Mutating a minibinder against a Thraustochytriaceae CoA-binding protein

The target is a CoA-binding domain-containing protein from Thraustochytriaceae, and this sequence may be one domain of it: MSLIQDFLACDSFAVVGASSDRNKFGNKCLRKYMEKGLEVVPIHPKETTVEGLAVKQLKDLENPANIGVSIVTPPSVTVKVIEEAKSLGFTHLWLQPGAESTEVVQKANDLGLELIYGGPCILVTLGNNPLKKMLVGKTCAIS

The starting binder is an 88-residue minibinder: GIPELRRITSALFKKAFALDERMDPYKDRIRELERLMAESGGNGNFMEWLRQKMENQRKVRKLGRKRAPVTRQIYMVMYMLQQALAAQ

The predicted pose of the binder on its target:
């Protein structure tokens, strides 16, 4: 079973970097999980509610081994997020494009974590290739 | 190829993150000013807070004009990357 298949088999999901700003990719990822009817929790240091969902912290989630964590943060923050995730027992970690760096990958190796990284995008995996639709809509003013 | 598309995607997201980080304090201040204006009932400092709100909104718009093309570039490069990964 691939890392992606294992991730998608989780009982529920969390999005780290899920801000209320719909222009940010953390929000887009959160909304994609909601659109597909998957149980998802927004994780954010300052927000209290995002898209009608109560914001939590990773430490507040139960059964971390059954939770898939989408990480949509700058690499310097991502390093801290994966350290916290390891210490809390999360094992299904998906770094969105832009969240990774050589340092992040090295840290994951040091921690014994297997990451989804290097290009795979949860927005594409969960749906009808929304990147093409978003691109066409912006250039052609399509609904 | 794929290594170049990954590097470009990463760089564009870093640029987007940096612009968002620059805008966030102005957005935070706008929210605080809106709270202050709502609590004041339109007396005292209301007009000064409105002026400050408008100044912060101007800064957000200026940064937003830089941010919008970055989003379009991200969509394009990520689309190309996903197509390249699927063809592999």
């Amino acid at each position: 079973m691939s890392l992606i298949q294992d991730f998608l088999a989780c009982d529920s999901f969390a999005v780290v970097g899920a801000s209320s700003d719909r222009n940010k990719f953390g929000n887009k990822c959160l909304r994609k999980y909601m659109e597909k009817g998957l149980e998802v929790v927004p994780i954010h240091p300052k927000e209290t509610t995002v898209e009608g969902l109560a914001v939590k912290q990773l430490k507040d989630l139960e059964n971390p081994a059954n939770i898939g964590v989408s990480i949509v943060t700058p690499p310097s923050v991502t390093v801290k997020v994966i350290e916290e995730a390891k210490s809390l027992g999360f094992t299904h970690l998906w770094l969105q494009p832009g969240a990774e760096s050589t340092e992040v990958v090295q840290k994951a190796n040091d921690l014994g974590l297997e990451l989804i990284y290097g290009g795979p995008c949860i927005l594409v995996t969960l749906g009808n290739n929304p990147l093409k639709k978003m691109l066409v809509g912006k250039t052609c003013a399509i609904s | 190829g794929i290594p170049e598309l990954r590097r470009i995607t990463s760089a564009l997201f870093k640029k987007a993150f940096a612009l968002d980080e620059r805008m966030d304090p102005y957005k935070d201040r706008i929210r605080e000013l809106e709270r202050l204006m709502a609590e004041s009932g339109g007396n005292g400092n209301f007009m000064e807070w409105l002026r400050q709100k408008m100044e912060n909104q101007r800064k957000v718009r200026k940064l937003g004009r830089k941010r919008a093309p970055v989003t379009r570039q991200i969509y394009m490069v990520m689309y190309m990357l996903q197509q390249a990964l699927a063809a592999q």

The site on the target combines helix residues, including F25, K28, L123 and V124, with loops that carry D21, N23, K24, V72 to P74, P97 to E100 and G118 to C121. The binder meets it with two helices. Each round makes a mutation in the working design, the best so far, and is judged against that design. Every structure and outcome here is computed, and none comes from measurement.

1. Q: What does S10->K do in the binder's first helix? A: The variant is predicted to bind far more weakly and is dropped. S10 only grazes target G98 and E100, yet with lysine the binder has no reliable placement. A long side chain may not fit so close to this loop.

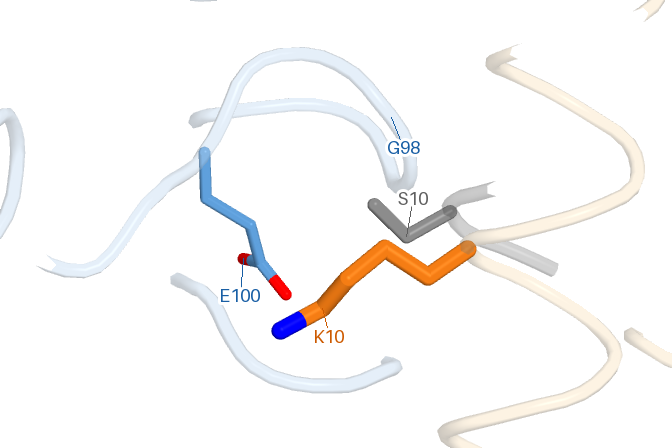
S10->K beside target G98 and E100, with the old side chain gray, the new one orange and target residues blue. These views use one predicted model apiece and draw its polar contacts as dashes; the text goes by what most predictions agree on, which may be fewer bonds.

2. Q: How does F13->M, one turn along, fare? A: Tighter binding is predicted, and M13 enters the working design. Phenylalanine rests on target F25, P97 and G98. Methionine keeps F25 and P97, while binder Y75 loses target K138. A flexible hydrophobic chain may settle between the two target rings more comfortably.

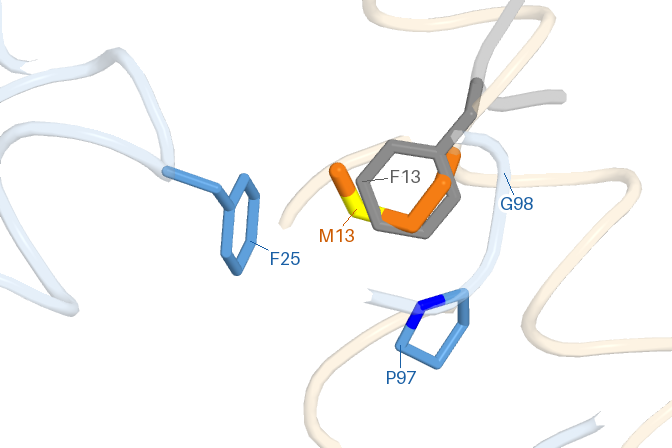
F13->M with target F25, P97 and G98.

3. Q: What follows from M78->A in the second helix? A: Predicted binding is much weaker, so M78 stays. Methionine lies against target C121, L123 and V124, whereas alanine scarcely reaches C121 and V124, probably leaving a hydrophobic patch uncovered. Among other shifts, hydrogen bonds from binder K14 to the target's E100 backbone and from binder Y75 to target K28 disappear.

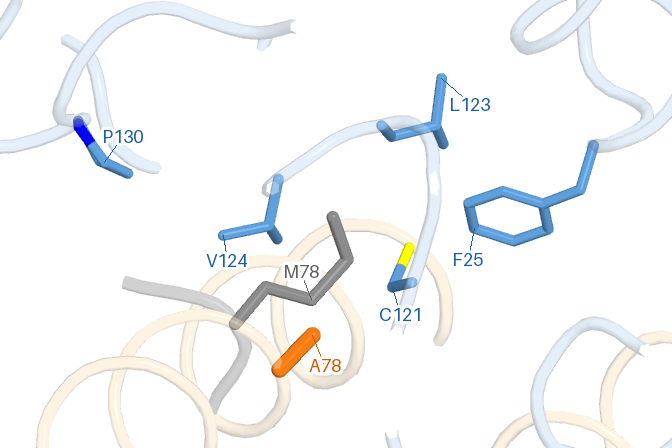
M78->A with target F25, C121, L123 and V124.

4. Q: Does T71->S, in the same helix, matter? A: The variant is predicted to bind more weakly and is set aside. Threonine brushes target F25, and serine brushes target N23 instead. Binder D28 gains a salt bridge to target K46, so the contacts do not readily explain the loss.

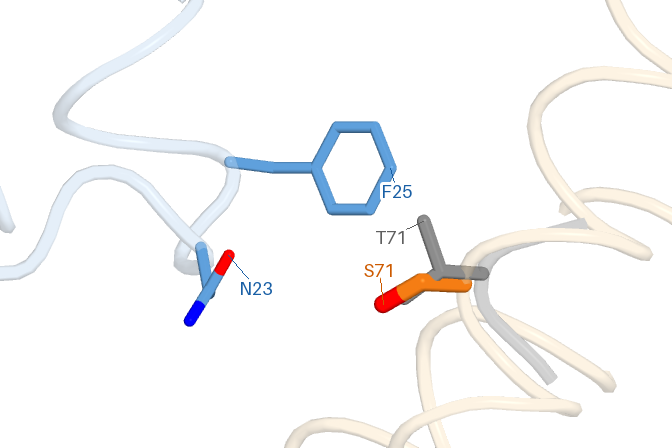
T71->S near target N23 and F25.

5. Q: What about M78->Q? A: It is expected to bind far more weakly, and methionine is retained. Glutamine is similar in length but only skims target C121 and V124 and loses L123. Its polar amide probably suits this greasy patch poorly, and a new salt bridge from binder D28 to target K46 does not compensate.

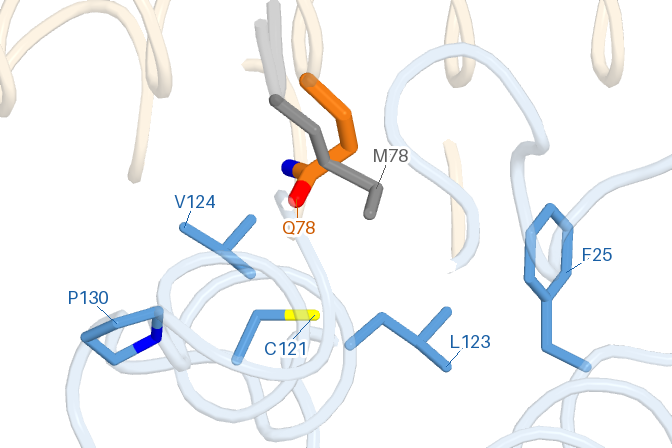
M78->Q with target F25, C121, L123 and V124.

6. Q: How does the second helix take I74->R? A: Much weaker binding is predicted, so I74 remains. Isoleucine sits against target F25, while the arginine variant finds no convincing docked position. A long, charged side chain likely disrupts the nonpolar packing around that ring.

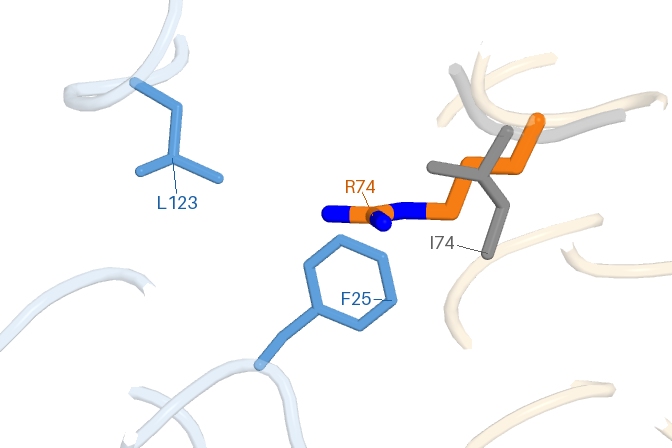
I74->R laid onto the earlier design's pose, with target F25 and L123.

7. Q: What happens with F17->A in the first helix? A: This variant is predicted to bind far more weakly and is discarded. The phenyl ring spans target V72, T73, P74 and G98, bridging two loops. With alanine the binding mode becomes uncertain, presumably because a methyl group cannot fill that space.

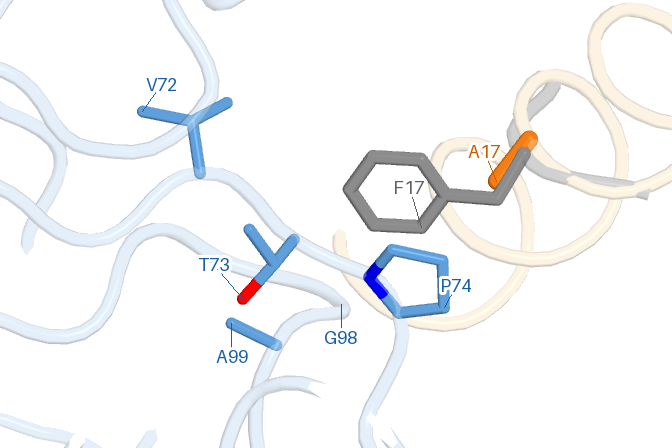
F17->A laid onto the earlier design's pose, with target V72, T73, P74 and G98.

8. Q: And T9->L, earlier in that helix? A: The binder is predicted to bind more tightly, and L9 joins M13 in the working design. Both threonine and leucine lean on target P97. The partner is unchanged, but the larger, nonpolar leucine may cover the proline ring better.

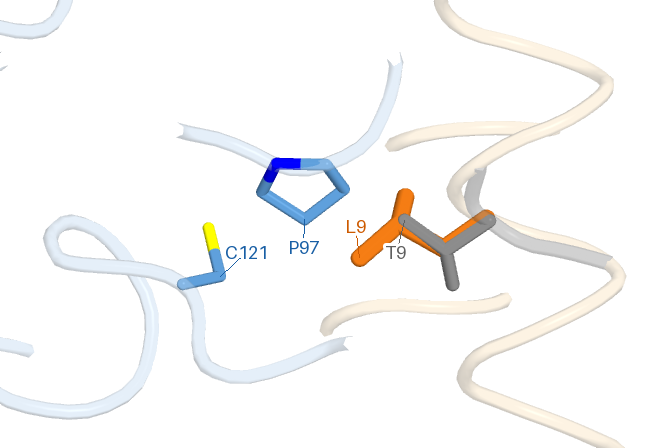
T9->L with target P97 and C121.

9. Q: What is the effect of R67->Q in the second helix? A: Predicted binding is about the same, and R67 stays. Arginine donates a hydrogen bond to the backbone of target N23, which glutamine hardly reaches. That bond appears to contribute little.

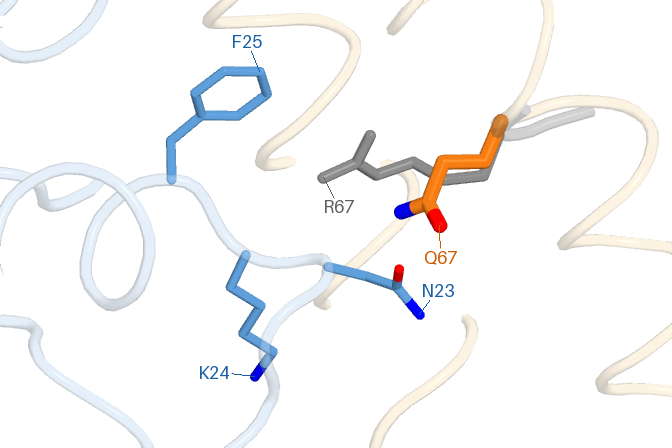
R67->Q near target N23, K24 and F25.

10. Q: Where does M13->D lead? A: Binding is computed to be far weaker, so M13 is kept. Methionine nestles against target F25 and P97, but aspartate yields no dependable model of the complex. Burying a negative charge between nonpolar rings is probably costly.

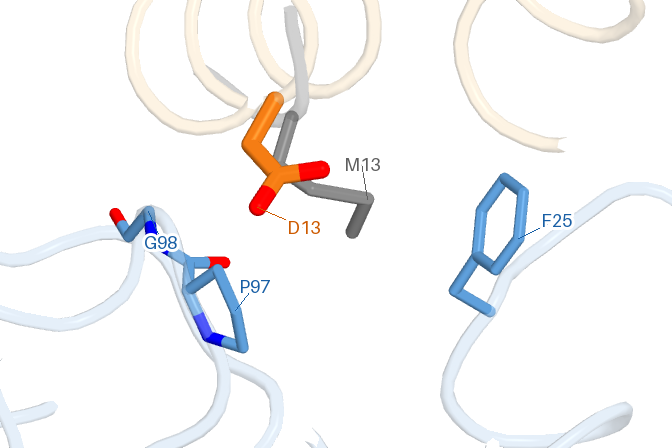
M13->D laid onto the earlier design's pose, with target F25, P97 and G98.

11. Q: What comes of R6->Y, near the start of the first helix? A: It is predicted to bind more tightly, and the working design now carries Y6, L9 and M13. Arginine lies along target G119 and P120, and tyrosine extends the contact to G118. Glycines leave the backbone accessible, which may suit a flat aromatic ring.

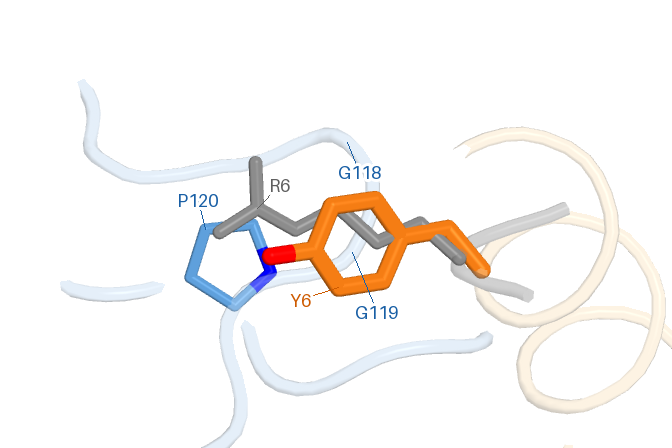
R6->Y with target G118, G119 and P120.

12. Q: Does D28->W, farther down that helix, make a difference? A: Expected binding hardly changes, and the mutation is not adopted. Aspartate just grazes target K46. Tryptophan rests on K46 and E47, and binder R31 gains a salt bridge to target E47. Extra contact with these charged, probably exposed residues seems to be worth little.

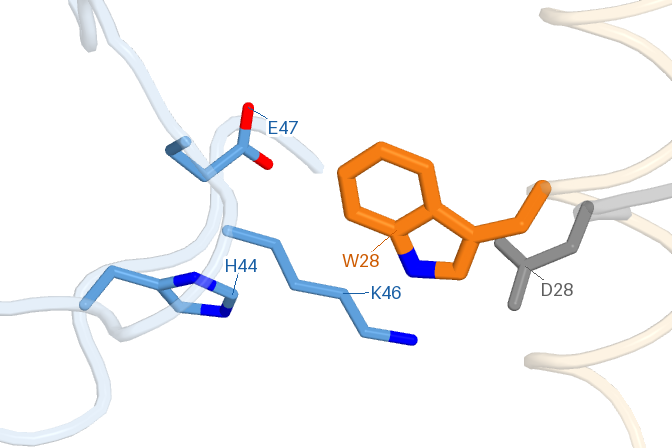
D28->W with target H44, K46 and E47.

13. Q: How does M13->V compare? A: Weaker binding is predicted, so methionine stays. Valine keeps target P97 and picks up G98 but loses F25, as does binder Y75. Although binder S10 gains a hydrogen bond to target E100, the shorter, branched side chain seems to lack the reach to engage both rings.

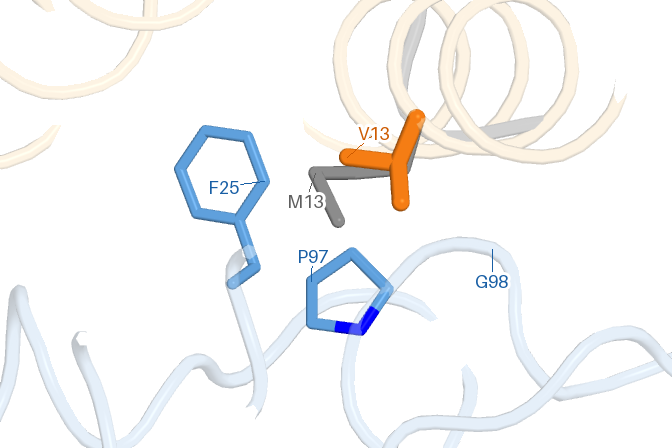
M13->V with target F25, P97 and G98.

14. Q: What does F17->Y bring? A: The variant is predicted to bind about equally well, and F17 remains. Tyrosine preserves the packing against target V72, T73, P74 and G98 and adds a hydrogen bond to the T73 backbone. That bond may only repay the cost of removing water from the hydroxyl.

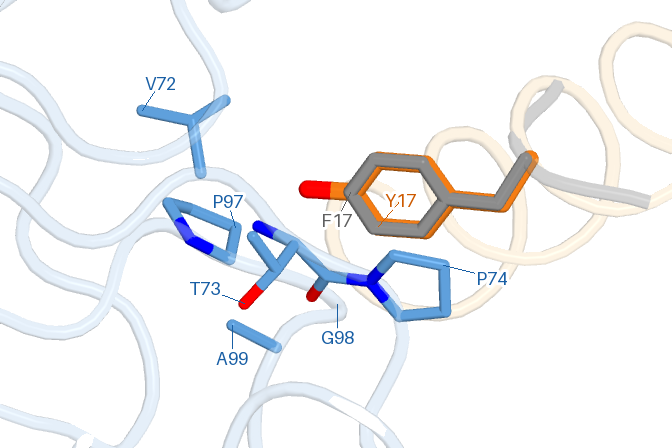
F17->Y with target V72, T73, P74 and G98.

15. Q: What about Q82->Y, late in the second helix? A: Modelled binding is essentially unchanged, so Q82 is kept. Glutamine skims target V124 and N128, and tyrosine skims V124, N129 and P130. Neither packs closely, suggesting a peripheral position.

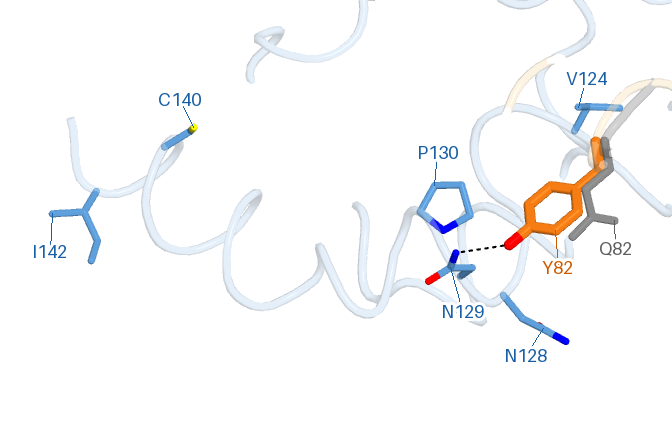
Q82->Y near target V124, N128, N129 and P130.

16. Q: How does F17->L turn out? A: It is predicted to bind far more weakly and is rejected. Phenylalanine covers target V72 to P74 and G98, whereas the leucine variant cannot be placed with confidence. Taken with alanine and tyrosine, this suggests that hydrophobicity is not enough and a broad aromatic ring is needed.

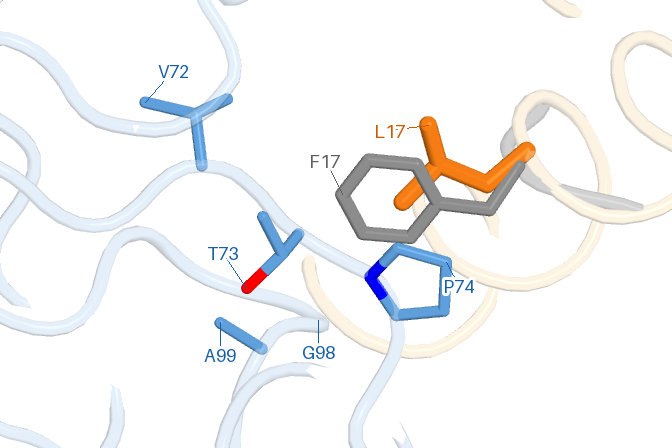
F17->L laid onto the earlier design's pose, with target V72, T73, P74 and G98.

17. Q: What results from T71->I? A: Predicted binding stays level, and T71 is retained. Isoleucine turns a glancing contact with target F25 into real packing, without evident benefit. Since serine fares worse, a beta-branched side chain may be all this position needs.

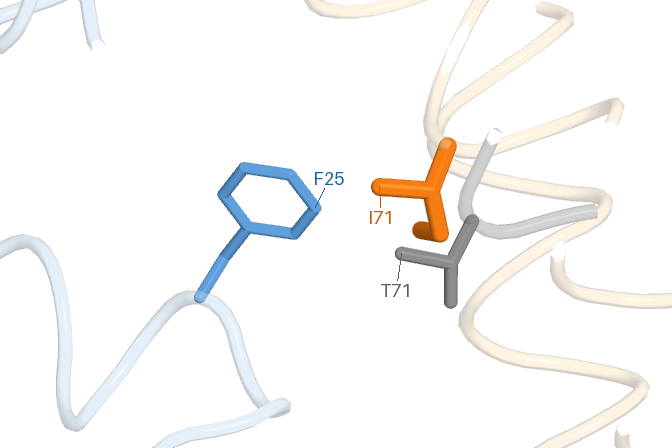
T71->I beside target F25.

The best design carries R6->Y, T9->L and F13->M and is predicted to bind far more tightly than the start, with a confidently modelled interface. Its sequence is: GIPELYRILSALMKKAFALDERMDPYKDRIRELERLMAESGGNGNFMEWLRQKMENQRKVRKLGRKRAPVTRQIYMVMYMLQQALAAQ

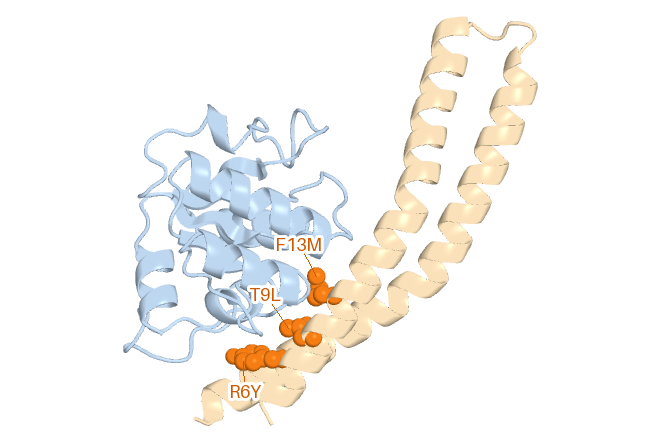
The final complex, with the target pale blue, the binder pale orange and side chains that differ from the start as orange spheres.

Against this target, the predictions favor close-fitting aromatic and nonpolar side chains on both binder helices. On the first, they favor tyrosine at 6 over target G118 to P120, leucine at 9 on target P97, methionine at 13 reaching target F25 and P97, and phenylalanine or tyrosine at 17 against target V72 to P74 and G98. On the second, they favor isoleucine at 74 on target F25, methionine at 78 on target F25, L123 and V124, and threonine or isoleucine at 71.

Polar contacts surround this core. In the final model, the binder's small S10 forms a hydrogen bond with the backbone of target G98. Binder Y75 bonds to target K28, and binder D24 and K27 form salt bridges with target K24 and D21 respectively, though no round mutates these three positions.

The predictions argue against lysine at binder position 10, charged or polar replacements at 13, 74 and 78, and trimming M13, F17, T71 or M78. They show no clear reward for larger rings at the outlying positions 28 and 82.